The target was aminopeptidase N from Gammaproteobacteria.

Target sequence, possibly a single domain of the protein: MLVSKQFHEANNMTDALAALSAAVAAQLPCRDALMQEYDDKWHQDGLVMDKWFILQATSPAANVLETVRGLLQHRSFTMSNPNRIRSLIGAFAAATRQRSMPKMAAVISSWWKCLPTSTAVTRRWLHA

Starting nanobody (VHH), numbered sequentially along the chain: QVQLVESGGGLVQAGGSLRLSCAASGATISDLNMTWFRQAPGKEREFVAAVRGLDGFPTYLPSVKGRFTISRDNAKNTVYLQMSSLKPEDTAVYYCGGIDSRRYFGGFTFDYWGQGTQVTVSS

Computed backbone of the complex, before any changes:
Amino acid sequence: MLVSKQFHEANNMTDALAALSAAVAAQLPCRDALMQEYDDKWHQDGLVMDKWFILQATSPAANVLETVRGLLQHRSFTMSNPNRIRSLIGAFAAATRQRSMPKMAAVISSWWKCLPTSTAVTRRWLHA
Amino acid sequence: QVQLVESGGGLVQAGGSLRLSCAASGATISDLNMTWFRQAPGKEREFVAAVRGLDGFPTYLPSVKGRFTISRDNAKNTVYLQMSSLKPEDTAVYYCGGIDSRRYFGGFTFDYWGQGTQVTVSS
């Protein structure tokens, strides 16, 4: 698969993300395996993982809600970091509004109730 | 080998309470992300609640939030689902599932599954 070859030949995060973005957009069979490899390599770097979260949160796949719900459990995710919240929950909320998916609003609201008071940035996404 | 065993189901009147247990053997639950899900006859499997192995962070299905509480007792290697204010629509077989906390969790794919415990809520 050209996308899988591109990912494995990448020697930096930007090139690996380009391959992942193509796999997500085309919903290729290799997508989940490549997502796992990226996670294994960079999970300790939150800024690197923010891009990975965005790709998953904005996926056109039918199972995007299951994916996002699962990623709330991900080892790199934390409600105490506004960028992590923005990259996963914020990105999903924005994509949901763009696609007019109103059933997702109740799910998104249930996640906001778990936020620390210091994450006011995330609440701006709800009002913007 | 890892086994998950659900228990605590039964028949209860609407408004009642039950506590489900998911006892694990062969793995330590703090190393797993644990999920309760349920399935009623003729319906698709439905996420109910999850607890992250790393720090115990919980998530809930909106319709059960405020009524159900997921928790765990690491010493007993057991995850619980305390259910209260039960409604007939909560009737289902409840399953627990687990996945290593280092695995990518892009959906409800689990390494380990229980056999389920029946919950029936009568009106």

All structures and binding outcomes here were computed, and none was measured in an experiment.

## Step 1: Ala50His

Ala50His, in CDR2, made the nanobody a far poorer predicted binder than the starting design. The alanine's methyl group had packed against target Gln73, whereas with histidine the model could not place the nanobody reliably. An imidazole ring may have been too bulky for that spot. The starting design remained the current lead.

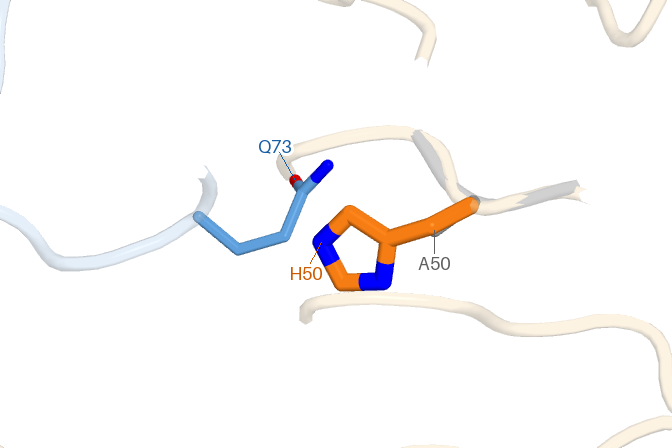
Ala50His is overlaid on the starting pose beside target Gln73, with the old side chain gray, the new one orange and target residues blue. The close-ups each come from a single predicted structure, whose polar contacts are dashed; the description keeps to bonds found in a majority of the models.

## Step 2: Phe105Ala and Gly106Arg

Phe105Ala and Gly106Arg, neighbors in CDR3, were together predicted to improve binding. Phe105 had only grazed target Thr67, and the alanine made no lasting contact. Gly106 had hydrogen-bonded to Thr67 through its backbone. The arginine instead packed against target Asp32 and Thr67 and formed a salt bridge with Asp32, although its positive charge also lay near target Arg31.

The charge pairing may have helped, but so might removing a large, little-used ring, and neither mutation could be credited separately. Both were carried forward in the new lead.

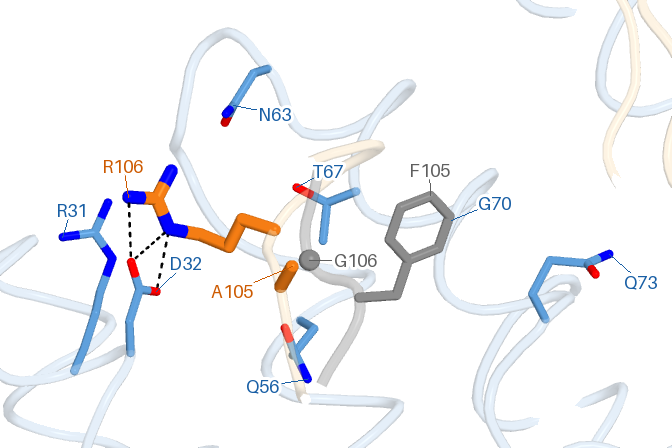
Phe105Ala and Gly106Arg are shown with target residues including Arg31, Asp32 and Thr67.

## Step 3: Ser101Thr

Predicted binding was stronger with Ser101Thr in CDR3. Serine and threonine alike only brushed target Arg75, so direct contact did not explain the gain. Further along the loop, binder Gly107 gained a backbone hydrogen bond to target Thr67, and binder Phe108 gained packing against target Glu66. The branched threonine may have shaped the loop so that these residues sat better. This variant became the current lead.

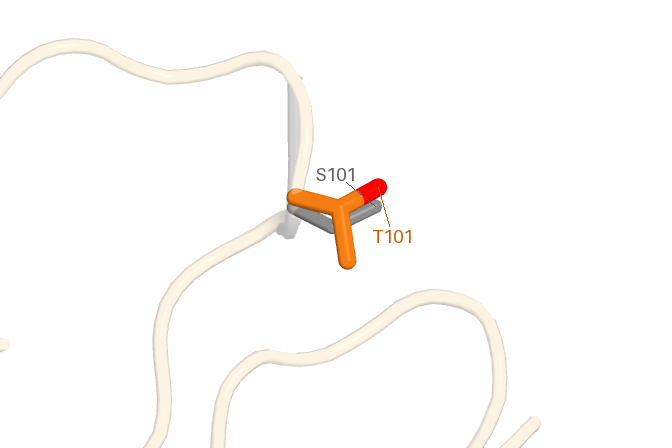
Ser101Thr is shown with no target residue near enough to be drawn.

## Step 4: Arg52Tyr

Arg52Tyr in CDR2 was predicted to destabilize the complex severely. The arginine had packed against target Gln73, bonded to it through its own backbone, and hydrogen-bonded to the backbone of target His74 and Phe77. The tyrosine variant had no trustworthy binding geometry. A guanidinium group can donate to several carbonyls at once, which a single hydroxyl on a rigid ring probably could not reproduce. Arg52 was kept.

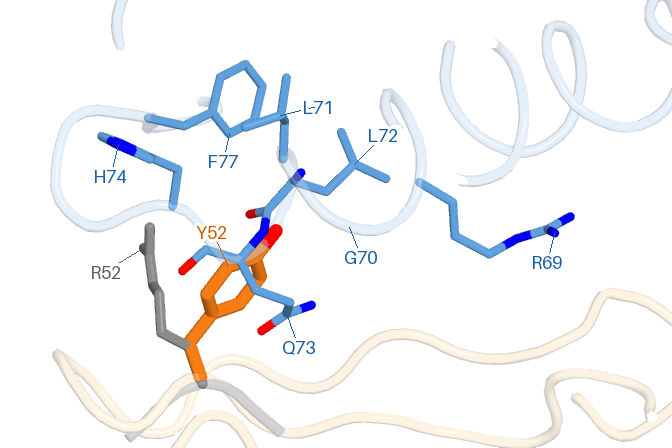
Arg52Tyr is overlaid on the lead's pose near target Gln73, His74 and Phe77.

## Step 5: Ala50His

Ala50His, now made on the current lead, left the nanobody much less likely to bind, by the model. The alanine's packing against target Gln73 again gave way to an uncertain placement of the whole binder. The CDR3 changes had not offset the apparent crowding in CDR2, and the alanine stayed.

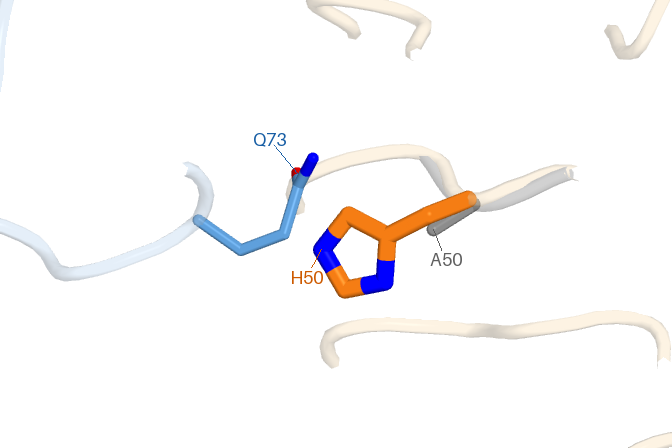
Ala50His is superimposed on the lead's pose next to target Gln73.

## Step 6: Arg106Thr

With Arg106Thr in CDR3, predicted binding was essentially unchanged. The arginine's salt bridge to target Asp32 disappeared, as did its packing on Arg31 and Asp32, while the threonine lay only loosely near target Asp32, Asn63 and Thr67. Binder Tyr104 lost packing on target Asp32 and Met35 and its backbone bond to Gln36, but picked up Leu71. Binder Arg102 gained a backbone hydrogen bond to target Arg75.

The salt bridge thus seemed dispensable, perhaps because losing it also relieved repulsion from target Arg31. The lead retained arginine.

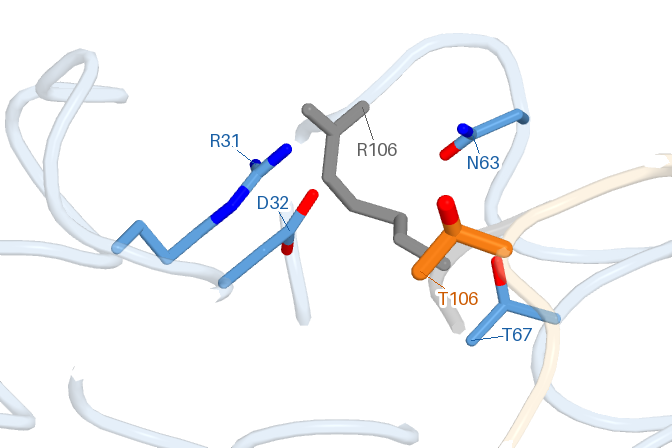
Arg106Thr is shown among target Arg31, Asp32, Asn63 and Thr67.

## Step 7: Ala50Gln and Arg52Leu

The CDR2 pair Ala50Gln and Arg52Leu gave a poorer predicted binder. The nanobody adopted a different pose, in which Gln50 hydrogen-bonded to target Gln73 and packed against target Trp111. Leu52 rested on target Thr78, and the arginine's bonds to Gln73, His74 and Phe77 were gone. Leucine's side chain cannot donate hydrogen bonds, which may have released that anchor, though the larger residue at position 50 could also have driven the shift. Neither mutation was kept.

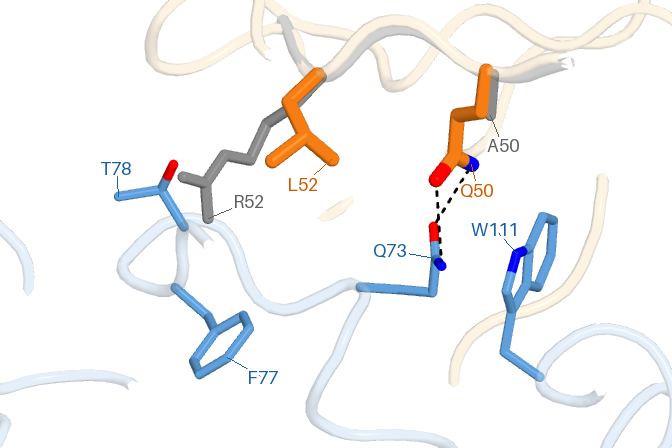
Ala50Gln and Arg52Leu are shown with target Gln73, Phe77, Thr78 and Trp111, with the old binder laid onto the new pose.

## Step 8: Arg102Gln

Arg102Gln in CDR3 was predicted to neither improve nor impair binding appreciably. Like the arginine, the glutamine packed against target Arg75 and made a backbone hydrogen bond to target Gln36. Neither interaction required a charge, which probably explained the tolerance. The current lead stood.

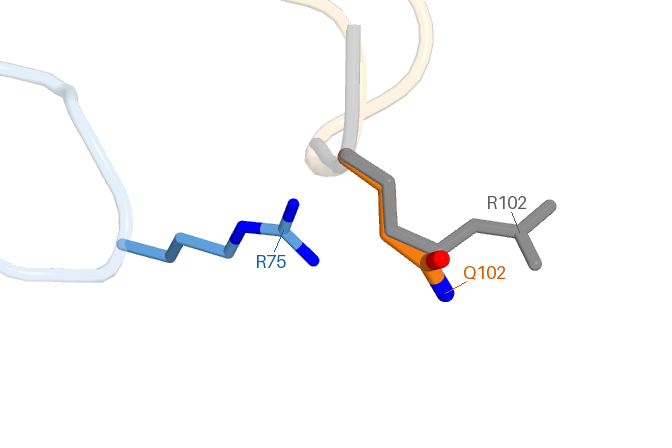
Arg102Gln is shown beside target Arg75.

## Step 9: Thr101Ala and Arg106His

Combining Thr101Ala and Arg106His in CDR3 made predicted binding weaker. Ala101 remained as marginal to target Arg75 as the threonine had been. His106 lacked the salt bridge to target Asp32, but hydrogen-bonded to target Arg31 and Asn63 and packed against all three. Since threonine had been tolerated at 106, the missing bridge was an incomplete explanation. Either a poorly fitting ring or the loss of Thr101's influence on the loop could have contributed, and both mutations were dropped.

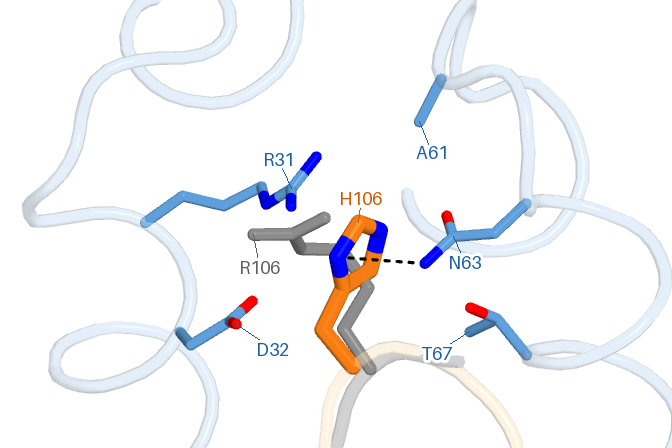
Arg106His is shown with target residues including Arg31, Asp32 and Asn63.

## Step 10: Tyr104Arg

Tyr104Arg in CDR3 was predicted to impair binding greatly. The tyrosine had nestled among target Asp32, Met35, Gln36, Trp52 and Gln56, with a hydrogen bond to Gln56 and a backbone bond to Gln36. With arginine, no dependable pose emerged. This partly hydrophobic site appeared to suit a flat ring with a polar tip far better than a flexible, charged chain. Tyr104 remained.

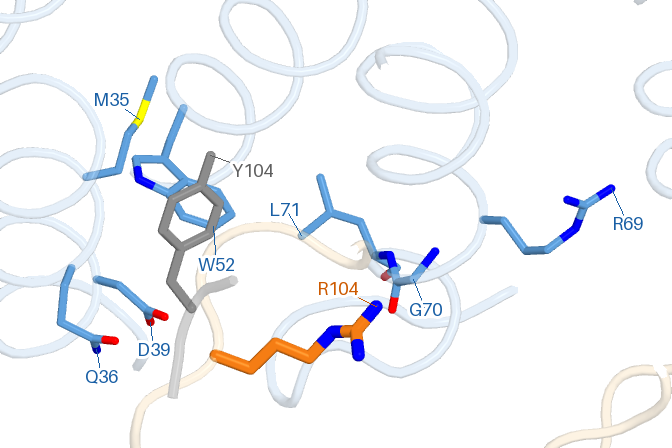
Tyr104Arg is overlaid on the lead's pose near target Met35, Gln36, Asp39 and Trp52.

## Step 11: Phe108Tyr

Phe108Tyr in CDR3 was predicted to stabilize the complex. The ring kept the phenylalanine's packing against target Glu66, and the tyrosine added a hydrogen bond to target Arg69. Its hydroxyl probably supplied a polar partner for this charged surface without sacrificing the existing fit. The variant took over as the current lead.

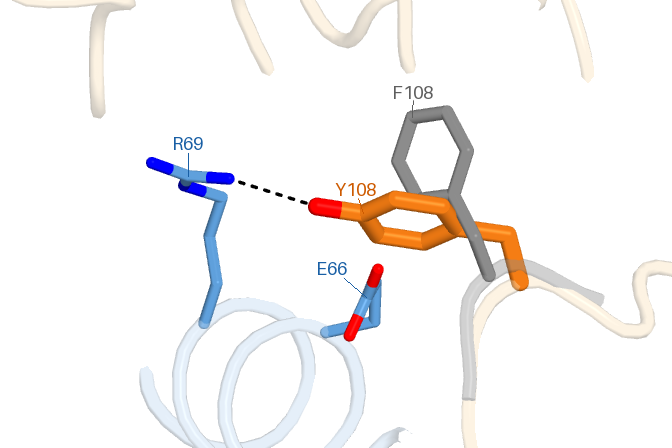
Phe108Tyr is shown alongside target Glu66 and Arg69.

## Step 12: Met34Ile and Ala50His

Met34Ile in CDR1 and Ala50His in CDR2 together produced a much poorer predicted binder. Met34 had made no persistent target contact, while Ala50 had packed against target Gln73. The double mutant could not be positioned with confidence. His50 alone had already had that effect, so little could be learned about Ile34. Neither was carried forward.

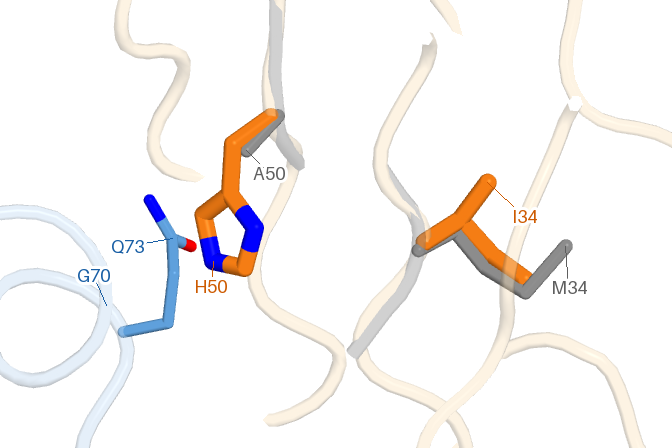
Met34Ile and Ala50His are overlaid on the lead's pose near target Gly70 and Gln73.

## Step 13: Ala50His

On the lead carrying Tyr108, Ala50His by itself made predicted binding far weaker. A pose was obtained this time, but the histidine scarcely reached target Gln73, where alanine had packed. Binder Thr59 lost its packing on target Leu72, while binder Tyr108 gained contact with target Gly70. This suggested that making room for the ring loosened CDR2 against the target. Ala50 was retained.

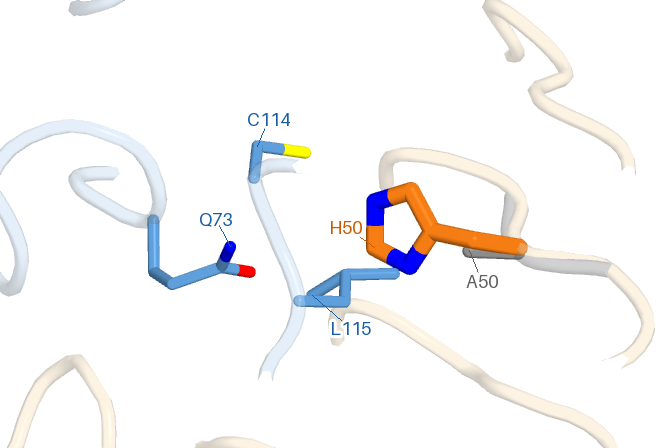
Ala50His is shown with target Gln73, Cys114 and Leu115, with the old binder laid onto the new pose.

## Step 14: Arg106Tyr

After Arg106Tyr in CDR3, the nanobody was less likely to bind, by the model. The tyrosine kept the packing on target Arg31, Asp32 and Thr67, extended it to Ala61 and Asn63, and exchanged the Asp32 salt bridge for a hydrogen bond to Arg31. Binder Tyr108 also gained packing on target Arg69 and Gly70. These broader contacts did not account for the decline, although a rigid ring may have suited this polar patch poorly. The lead was unchanged.

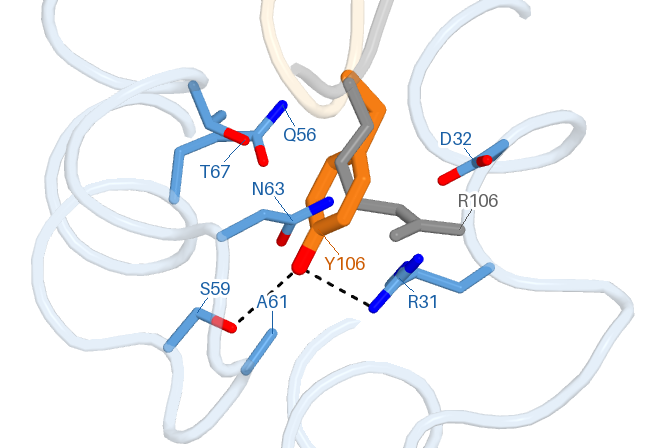
Arg106Tyr is shown with target residues including Arg31, Asp32, Ala61, Asn63 and Thr67.

## Step 15: Arg106Asp

Arg106Asp, a charge reversal in CDR3, was predicted to destabilize the complex. The arginine's packing and salt bridge were replaced by only a hydrogen bond between the aspartate's backbone and that of target Thr67, while binder Tyr104 gained packing on target Leu71. No bridge formed with target Arg31. Because neutral threonine had been tolerated, repulsion from target Asp32 was a plausible cause. Arg106 stayed in the lead.

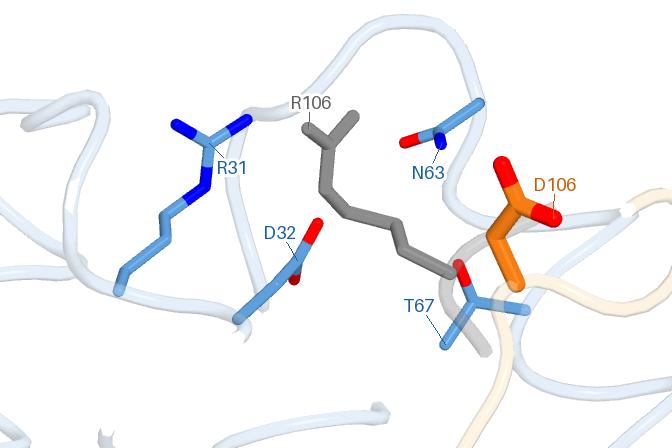
Arg106Asp is shown near target Arg31, Asp32, Asn63 and Thr67.

## Step 16: Arg103Ser

Arg103Ser in CDR3 yielded a far poorer predicted binder. The arginine had made only glancing contact with target Gln36, yet the serine variant had no reliable pose. Direct contacts could not explain so large an effect. Arg103 may have supported the loop conformation that presented neighboring Tyr104, and it was kept.

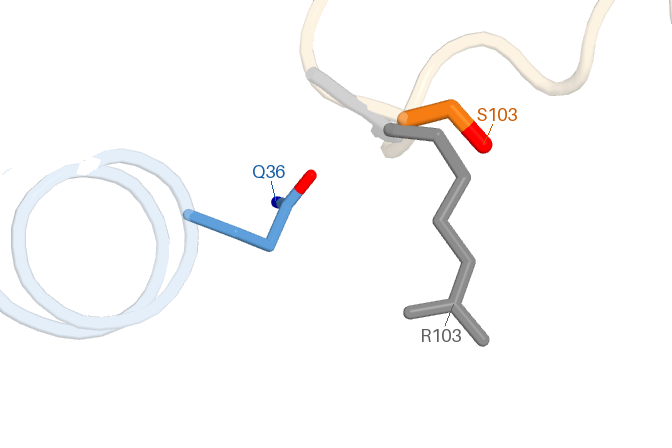
Arg103Ser is shown next to target Gln36.

## Step 17: Arg52His and Tyr104Met

Arg52His in CDR2 and Tyr104Met in CDR3 were jointly predicted to impair binding severely. Arg52 had held target Gln73, His74 and Phe77, while Tyr104 had filled the site beside target Met35 and Trp52 and hydrogen-bonded to Asp32 and Gln56. The model found no convincing placement for the variant. Histidine lacks arginine's reach, and methionine lacks both ring and hydroxyl, so either could have been responsible. Both were discarded.

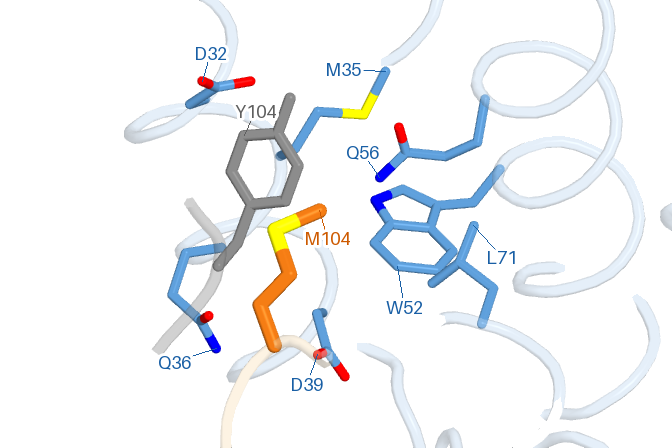
Tyr104Met is shown with target residues including Asp32, Met35, Gln36, Trp52 and Gln56.

## The final design

The best design was the lead from step 11, carrying Ser101Thr, Phe105Ala, Gly106Arg and Phe108Tyr, all in CDR3. It was a far better predicted binder than the starting nanobody, although its modelled interface was only moderately confident.

Final sequence: QVQLVESGGGLVQAGGSLRLSCAASGATISDLNMTWFRQAPGKEREFVAAVRGLDGFPTYLPSVKGRFTISRDNAKNTVYLQMSSLKPEDTAVYYCGGIDTRRYARGYTFDYWGQGTQVTVSS

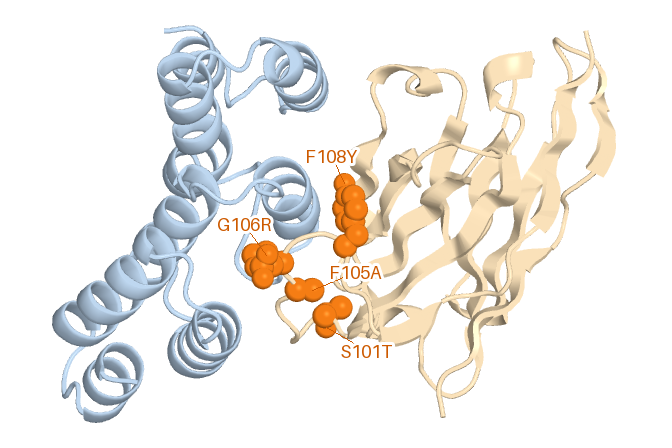
The whole final complex is shown with the target pale blue, the binder pale orange and the side chains that differ from the start as orange spheres.

## What the predictions favored

The predictions favored two main anchors. One surrounded target Gln73, where binder Asn33 and Thr59 made hydrogen bonds, a small Ala50 packed closely, and the long Arg52 reached the backbone of target His74 and Phe77. The other was binder Tyr104, an aromatic ring with a hydroxyl, set among target Asp32, Met35, Gln36, Trp52 and Gln56. Binder Phe47, Phe57 and Pro62 added packing on target Arg69, Met79 and Ser110, respectively, but were never varied.

Elsewhere in CDR3, the model preferred tyrosine at 108 against target Glu66 and Arg69, threonine over serine at 101, and arginine at 103 despite its slight contact. Position 102 accepted arginine or glutamine, and position 106, near target Asp32, accepted arginine or threonine.

The changes to avoid, by these predictions, were histidine at 50, serine at 103, tyrosine or aspartate at 106, and the replacements tried for Arg52 and Tyr104.